Scientist: What surface does the binder cover on this target, a DUF4143 domain-containing protein from Spirochaetota?

Colleague: It covers a largely helical face, rich in aromatic side chains, and the loop near the start of the chain. All structures and changes in binding here are predictions, not measurements.

Scientist: The target sequence is: MRNALAGIQSIAPGTDEYGKAFEHFIYEELRAWLDYHRDDRPLTFWRTQDKKEVDFIVGDGIAIEVKAAELPQYRHLKGLIAIADEATFKHRILVCQAPEPRLSEGIEILPVKAFLEALWADTLIE

The starting binder, a three-helix miniprotein of 65 residues, is: SAEEFFRARFERYADYLERLIREKSDDEDDEEERKSLRAFAEFLLEQAEWFGDPELIARIKRLLA

That is our first reference, and each round modifies the current one. What happens with valine in place of Ser25 and asparagine in place of Phe43?

Colleague: Binder Ser25, in helix 1, hydrogen-bonds to the target backbone at Arg2 and Ala4. Phe43, in helix 2, rests against target Tyr18, Phe22 and Phe25. Computed binding goes down sharply, and the variant cannot be placed reliably. A polar amide probably suits that aromatic patch badly, though either substitution could be responsible.

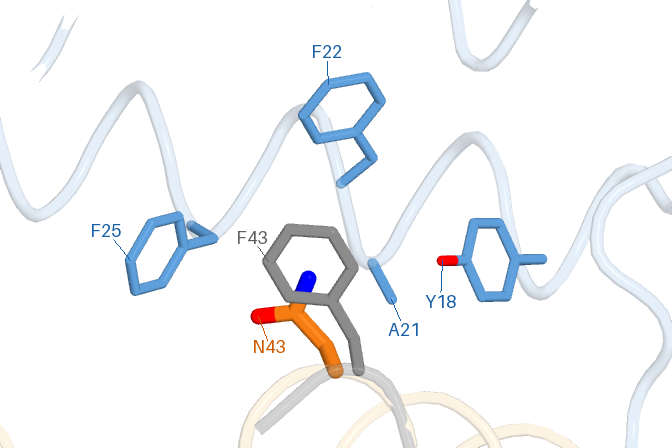
Asparagine in place of Phe43, overlaid on the earlier pose near Tyr18, Phe22 and Phe25, with the old side chain gray, the new one orange and target residues blue. Throughout, dashed lines are the polar contacts of just the one model drawn; the text goes by what most predictions agree on, which may be fewer bonds.

Scientist: What about glycine in place of Ser25, arginine in place of Glu42 and phenylalanine in place of Arg62?

Colleague: Ser25 has those backbone bonds, Glu42 in helix 2 hydrogen-bonds to target Ser10 and the Ile11 backbone, and Arg62 in helix 3 grazes target Asn3. This is a poorer predicted binder, with an uncertain position on the target. Lost hydrogen bonds to the loop may matter, but the three effects cannot be separated.

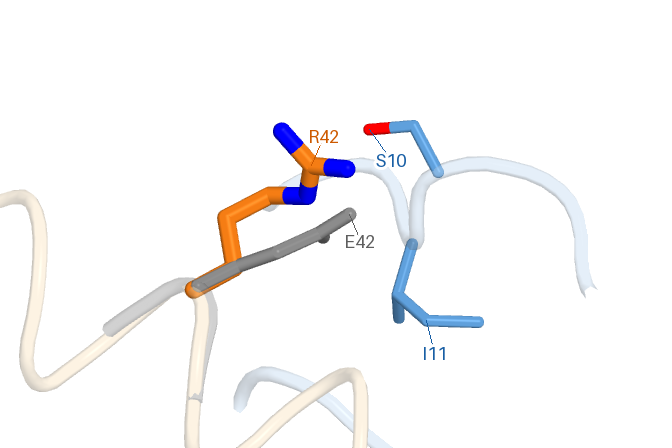
Arginine in place of Glu42, overlaid on the earlier pose near target Ser10 and Ile11.

Scientist: And threonine in place of Ile21, lysine in place of Phe43 and serine in place of Glu46?

Colleague: Ile21 lies along target Asn3, Ala4 and Leu5, Phe43 occupies the aromatic patch, and Glu46 hydrogen-bonds to target Tyr18. The combination is strongly disfavored by the calculation, and no dependable complex emerges. Burying lysine's charge among rings is one plausible cost.

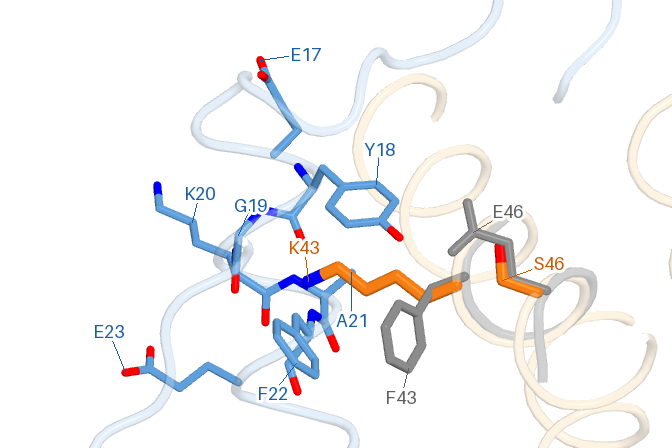
Lysine in place of Phe43 and serine in place of Glu46, overlaid on the earlier pose near target Tyr18, Ala21 and Phe22.

Scientist: Suppose we take phenylalanine in place of Glu32, tyrosine in place of Phe43 and alanine in place of Leu64?

Colleague: Glu32 has no lasting partner, Phe43 meets the target's rings, and Leu64 only brushes target Leu5. Computed binding goes down. The pose is again too uncertain to show which substitution matters.

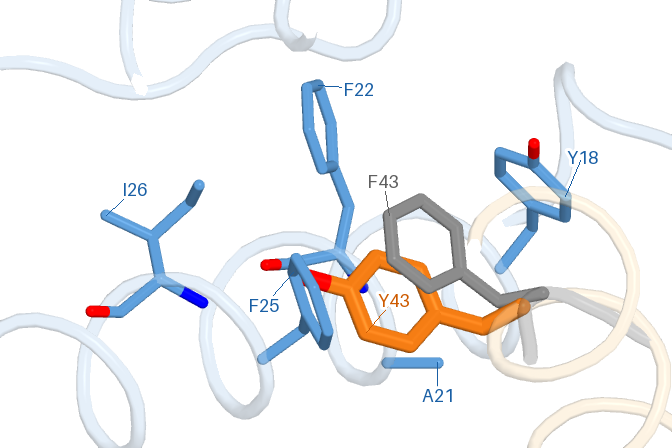
Tyrosine in place of Phe43, overlaid on the earlier pose near target Tyr18, Phe22 and Phe25.

Scientist: What does tyrosine in place of Phe43 do alone?

Colleague: Phe43's partners are still target Tyr18, Phe22 and Phe25. The variant is a poorer predicted binder, without a trustworthy pose. Tyrosine adds only a hydroxyl, so the site seems intolerant of extra length, polarity or both.

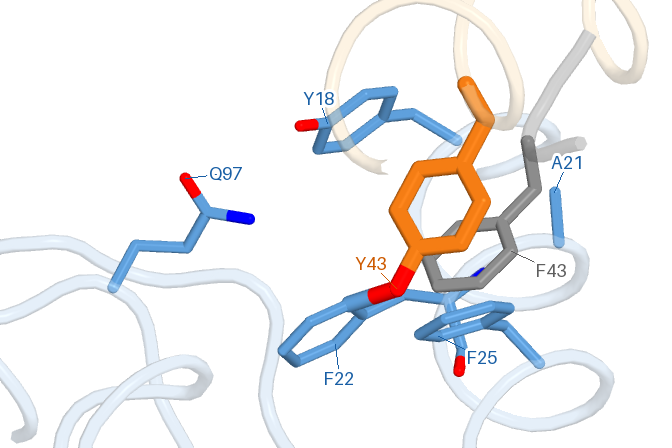
Tyrosine in place of Phe43, with target Tyr18, Phe22, Phe25 and Gln97.

Scientist: And valine in place of Phe43?

Colleague: That removes the ring from the same patch. Computed binding goes up substantially, and this becomes the reference. Val43 keeps the aromatic partners and adds target Ala21, while binder Tyr13 gains a hydrogen bond to the target's Glu28 backbone. A compact nonpolar group probably lets the helix seat better, even though binder Ala2 and Phe6 lose contacts with target Trp120 and Leu116, respectively.

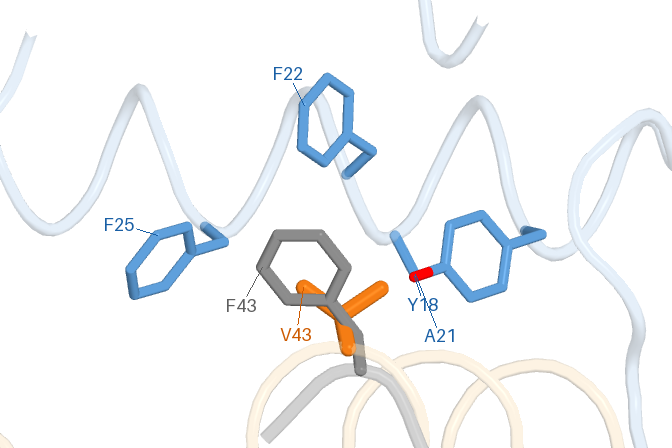
Valine in place of Phe43, with target Tyr18, Ala21, Phe22 and Phe25.

Scientist: How about alanine in place of Ser25 and glutamine in place of Trp50?

Colleague: Ser25 now bonds to the target's Ala4 backbone, and Trp50, in helix 2, covers target Val112 and Lys113. The calculation favors the pair, so both carry forward. Ala25 touches target Arg2, and Gln50 only skims Lys113. Binder Phe6 gains target Leu116 and Trp120, and binder Phe51 gains Lys113, although Tyr13's new bond goes. Removing tryptophan's bulk may let neighbors approach, but neither substitution is isolated.

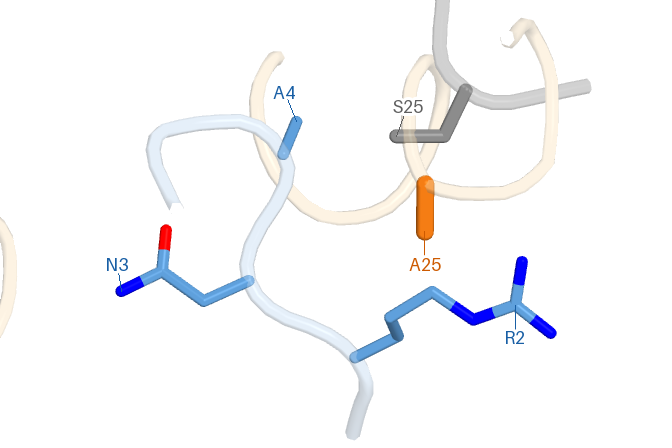
Alanine in place of Ser25, with target Arg2, Asn3 and Ala4.

Scientist: What follows from aspartate in place of Arg22?

Colleague: Arg22, in helix 1, leans on target Met1. Computed binding is essentially unchanged, and the reference stands. Asp22 finds no regular partner, suggesting that this contact at the chain's end contributes little.

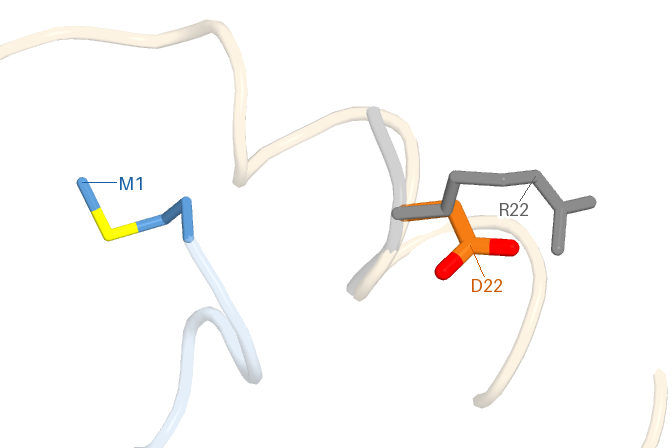
Aspartate in place of Arg22, with target Met1.

Scientist: And methionine in place of Gln50 with histidine in place of Leu63?

Colleague: Gln50 skims target Lys113, and Leu63, in helix 3, hydrogen-bonds through its backbone to target Asn3. The pair is disfavored by the calculation. His63 keeps that bond and Met50 reaches target Val112 and Lys113, but binder Phe6, Ile21 and Arg34 lose contacts with target Leu116, Asn3 and Ala4, respectively. Those losses may outweigh the gains, whichever substitution causes them.

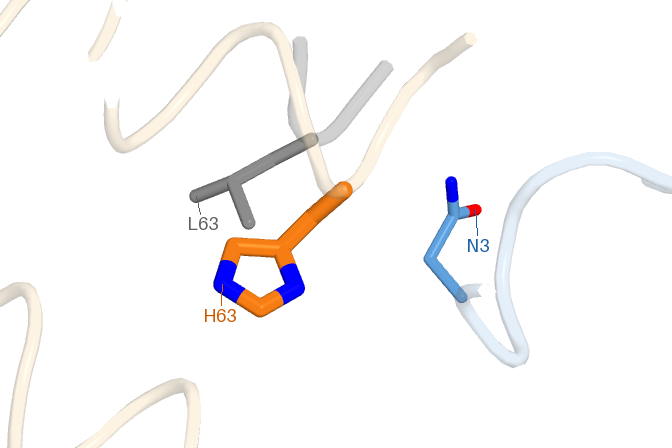
Histidine in place of Leu63, with target Asn3.

Scientist: What about leucine in place of Phe51?

Colleague: Phe51, in helix 2, sits against target Lys113 and Leu116. Computed binding goes down. Leu51 makes no persistent contact, so it apparently lacks the ring's reach, despite being hydrophobic too.

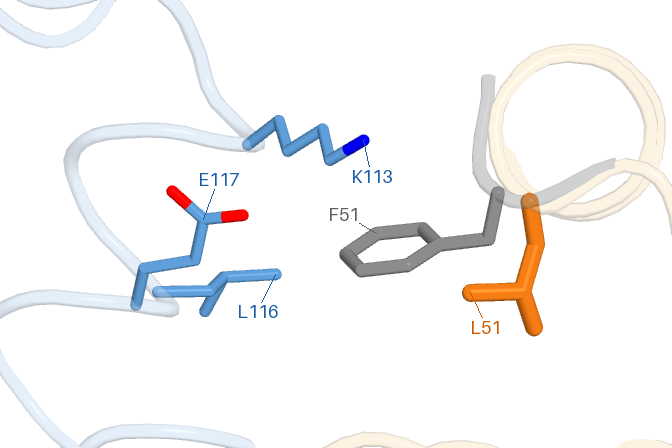
Leucine in place of Phe51, with target Lys113, Leu116 and Glu117.

Scientist: And valine in place of Gln47?

Colleague: Gln47, a turn beyond binder Val43, contacts target Phe25 and Val112. The result is a better predicted binder and the new reference. Val47 keeps both partners, and binder Gln50 gains a hydrogen bond to the target's Lys113 backbone. Valine likely suits these nonpolar neighbors because it has no amide that must shed water.

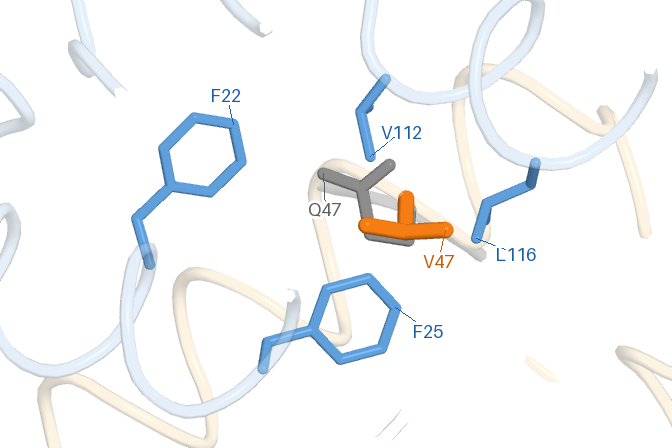
Valine in place of Gln47, with target Phe22, Phe25, Val112 and Leu116.

Scientist: What does proline in place of Glu3 do?

Colleague: Glu3, at the start of helix 1, has no consistent target contact. The calculation is indifferent, so the reference stays. Pro3 makes none either, and a helix's first turn often tolerates proline.

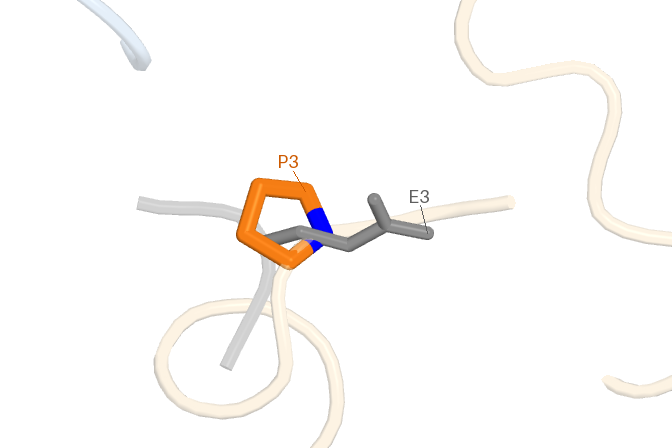
Proline in place of Glu3, with no target residue close enough to draw.

Scientist: Consider valine in place of Phe6, lysine in place of Arg7 and tyrosine in place of Glu46.

Colleague: In helix 1, Phe6 touches target Phe25 and Leu116, while Arg7 has no stable partner. Glu46 now only grazes target Tyr18 and Gln97. Computed binding goes up, and all three enter the reference. Val6 meets target Leu116 and Trp120, Lys7 remains free, and Tyr46 lies against target Gln97 and Val112. Binder Ala2 gains target Trp120 and Ala121, and Phe51 gains Glu117, while Gln50 loses Lys113. Closer seating of helix 1 and tyrosine's broad face could both help, but the credit cannot be divided.

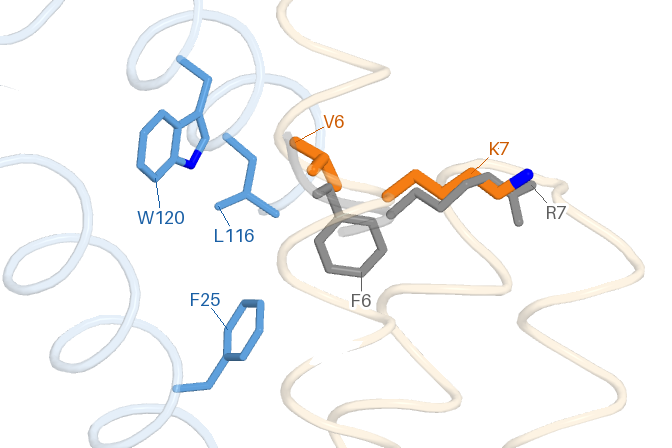
Valine in place of Phe6 and lysine in place of Arg7, with target Phe25, Leu116 and Trp120.

Scientist: What about leucine in place of Phe10 and tyrosine in place of Leu17?

Colleague: Neither of these helix 1 residues holds a target contact. Computed binding stays about level, and neither substitution is kept. Leu10 reaches target Phe25, Tyr17 finds no partner, and binder Asp26 forms a salt bridge with target Arg2. Losses elsewhere, including binder Arg9's contact with target Ala32, may offset the gains.

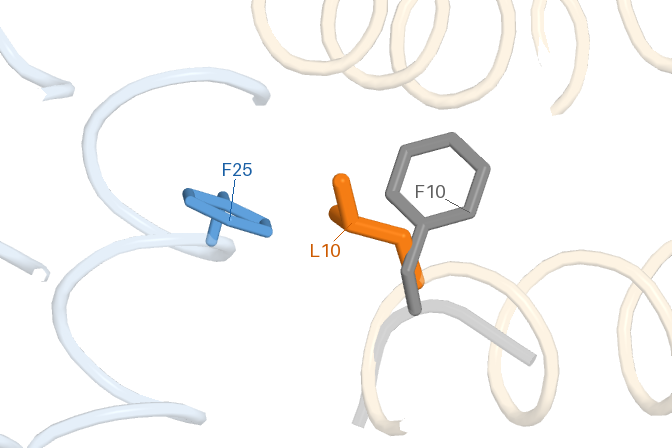
Leucine in place of Phe10, with target Phe25.

Scientist: And asparagine in place of both Val43 and Phe51?

Colleague: Val43 nestles among target Tyr18, Ala21, Phe22 and Phe25, and Phe51 spans target Lys113, Leu116 and Glu117. This is a far poorer predicted binder. Asn43 hydrogen-bonds to the Tyr18 backbone but loses Phe25, and Asn51 scarcely reaches Lys113. The new bond probably cannot repay the lost nonpolar contact across both sites.

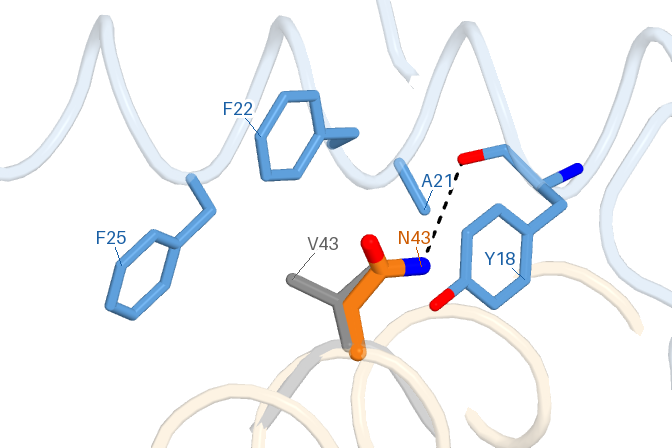
Asparagine in place of Val43, with target Tyr18, Ala21, Phe22 and Phe25.

Scientist: How does isoleucine in place of Lys24 fare?

Colleague: Lys24, in helix 1, brushes target Ala4. Computed binding hardly moves, so the reference holds. Ile24 makes fuller contact with Ala4, but that small patch at the rim seems to offer little.

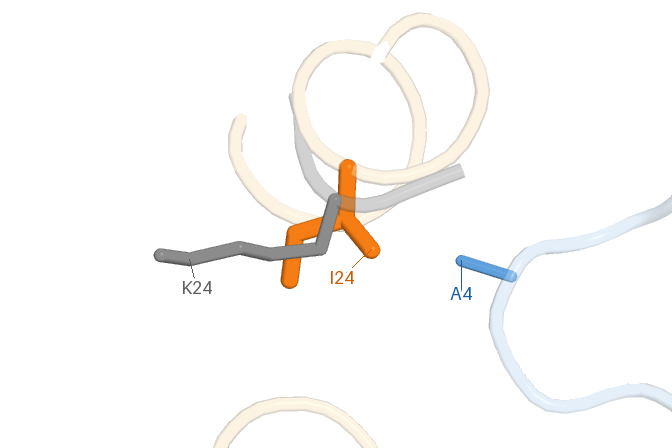
Isoleucine in place of Lys24, with target Ala4.

Scientist: And tyrosine in place of Gln50?

Colleague: Gln50 currently rests on target Val112. The substitution is disfavored by the calculation. Tyr50 spreads over target Pro111, Val112 and Lys113, yet binder Phe51 loses target Glu117. Bulk here may hinder the neighbors, which would also fit the tryptophan and methionine results.

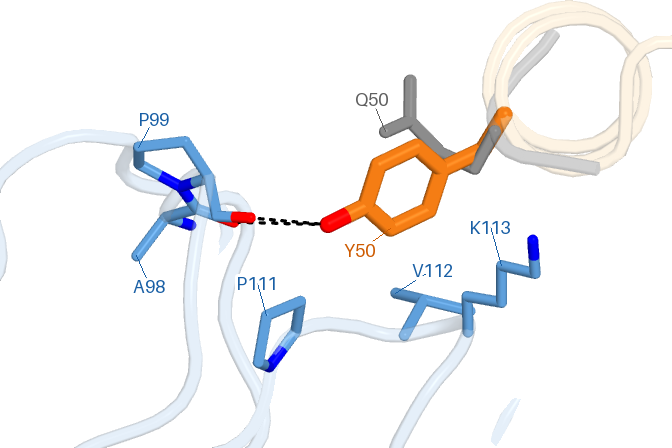
Tyrosine in place of Gln50, with target Pro111, Val112 and Lys113.

Scientist: Which design comes out best overall?

Colleague: The reference from round 13, carrying Val6, Lys7, Ala25, Val43, Tyr46, Val47 and Gln50. It is a far better predicted binder than the start, with a confidently modelled interface. Its sequence is: SAEEFVKARFERYADYLERLIREKADDEDDEEERKSLRAFAEVLLYVAEQFGDPELIARIKRLLA

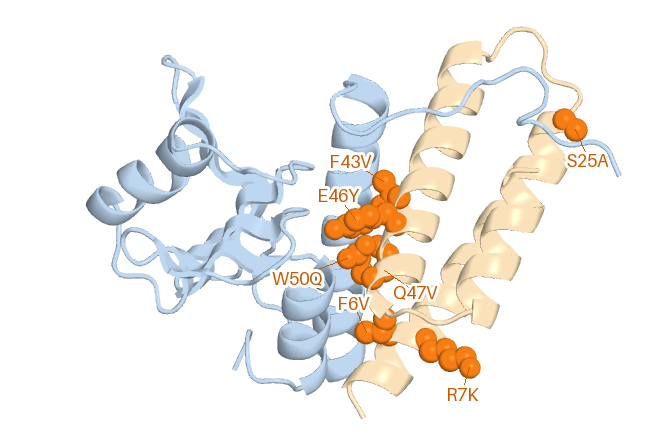
The final complex, with the target pale blue, the binder pale orange and side chains that differ from the start as orange spheres.

Scientist: So what does this target want from a binder?

Colleague: The predictions favor a closely fitting nonpolar face on helix 2. Valine suits binder position 43, against target Tyr18, Ala21, Phe22 and Phe25, and position 47, against Phe25 and Val112. Position 51 prefers phenylalanine to leucine beside target Lys113 and Leu116. Small Val6 near target Trp120, aromatic Tyr46 near target Gln97, Ala25 and Gln50 are favored too, though each arrives with other substitutions.

Binder Phe40 and Leu44 also meet target Phe25, Arg9 and Tyr13 make polar bonds to target Glu29, and Ile21, Arg34, Arg38 and Glu42 hold the target's loop, but none is varied alone. The predictions argue against polar or bulky side chains at binder position 43, smaller ones at 51 and a large ring at 50, and they give little reward for extra contacts at the rim.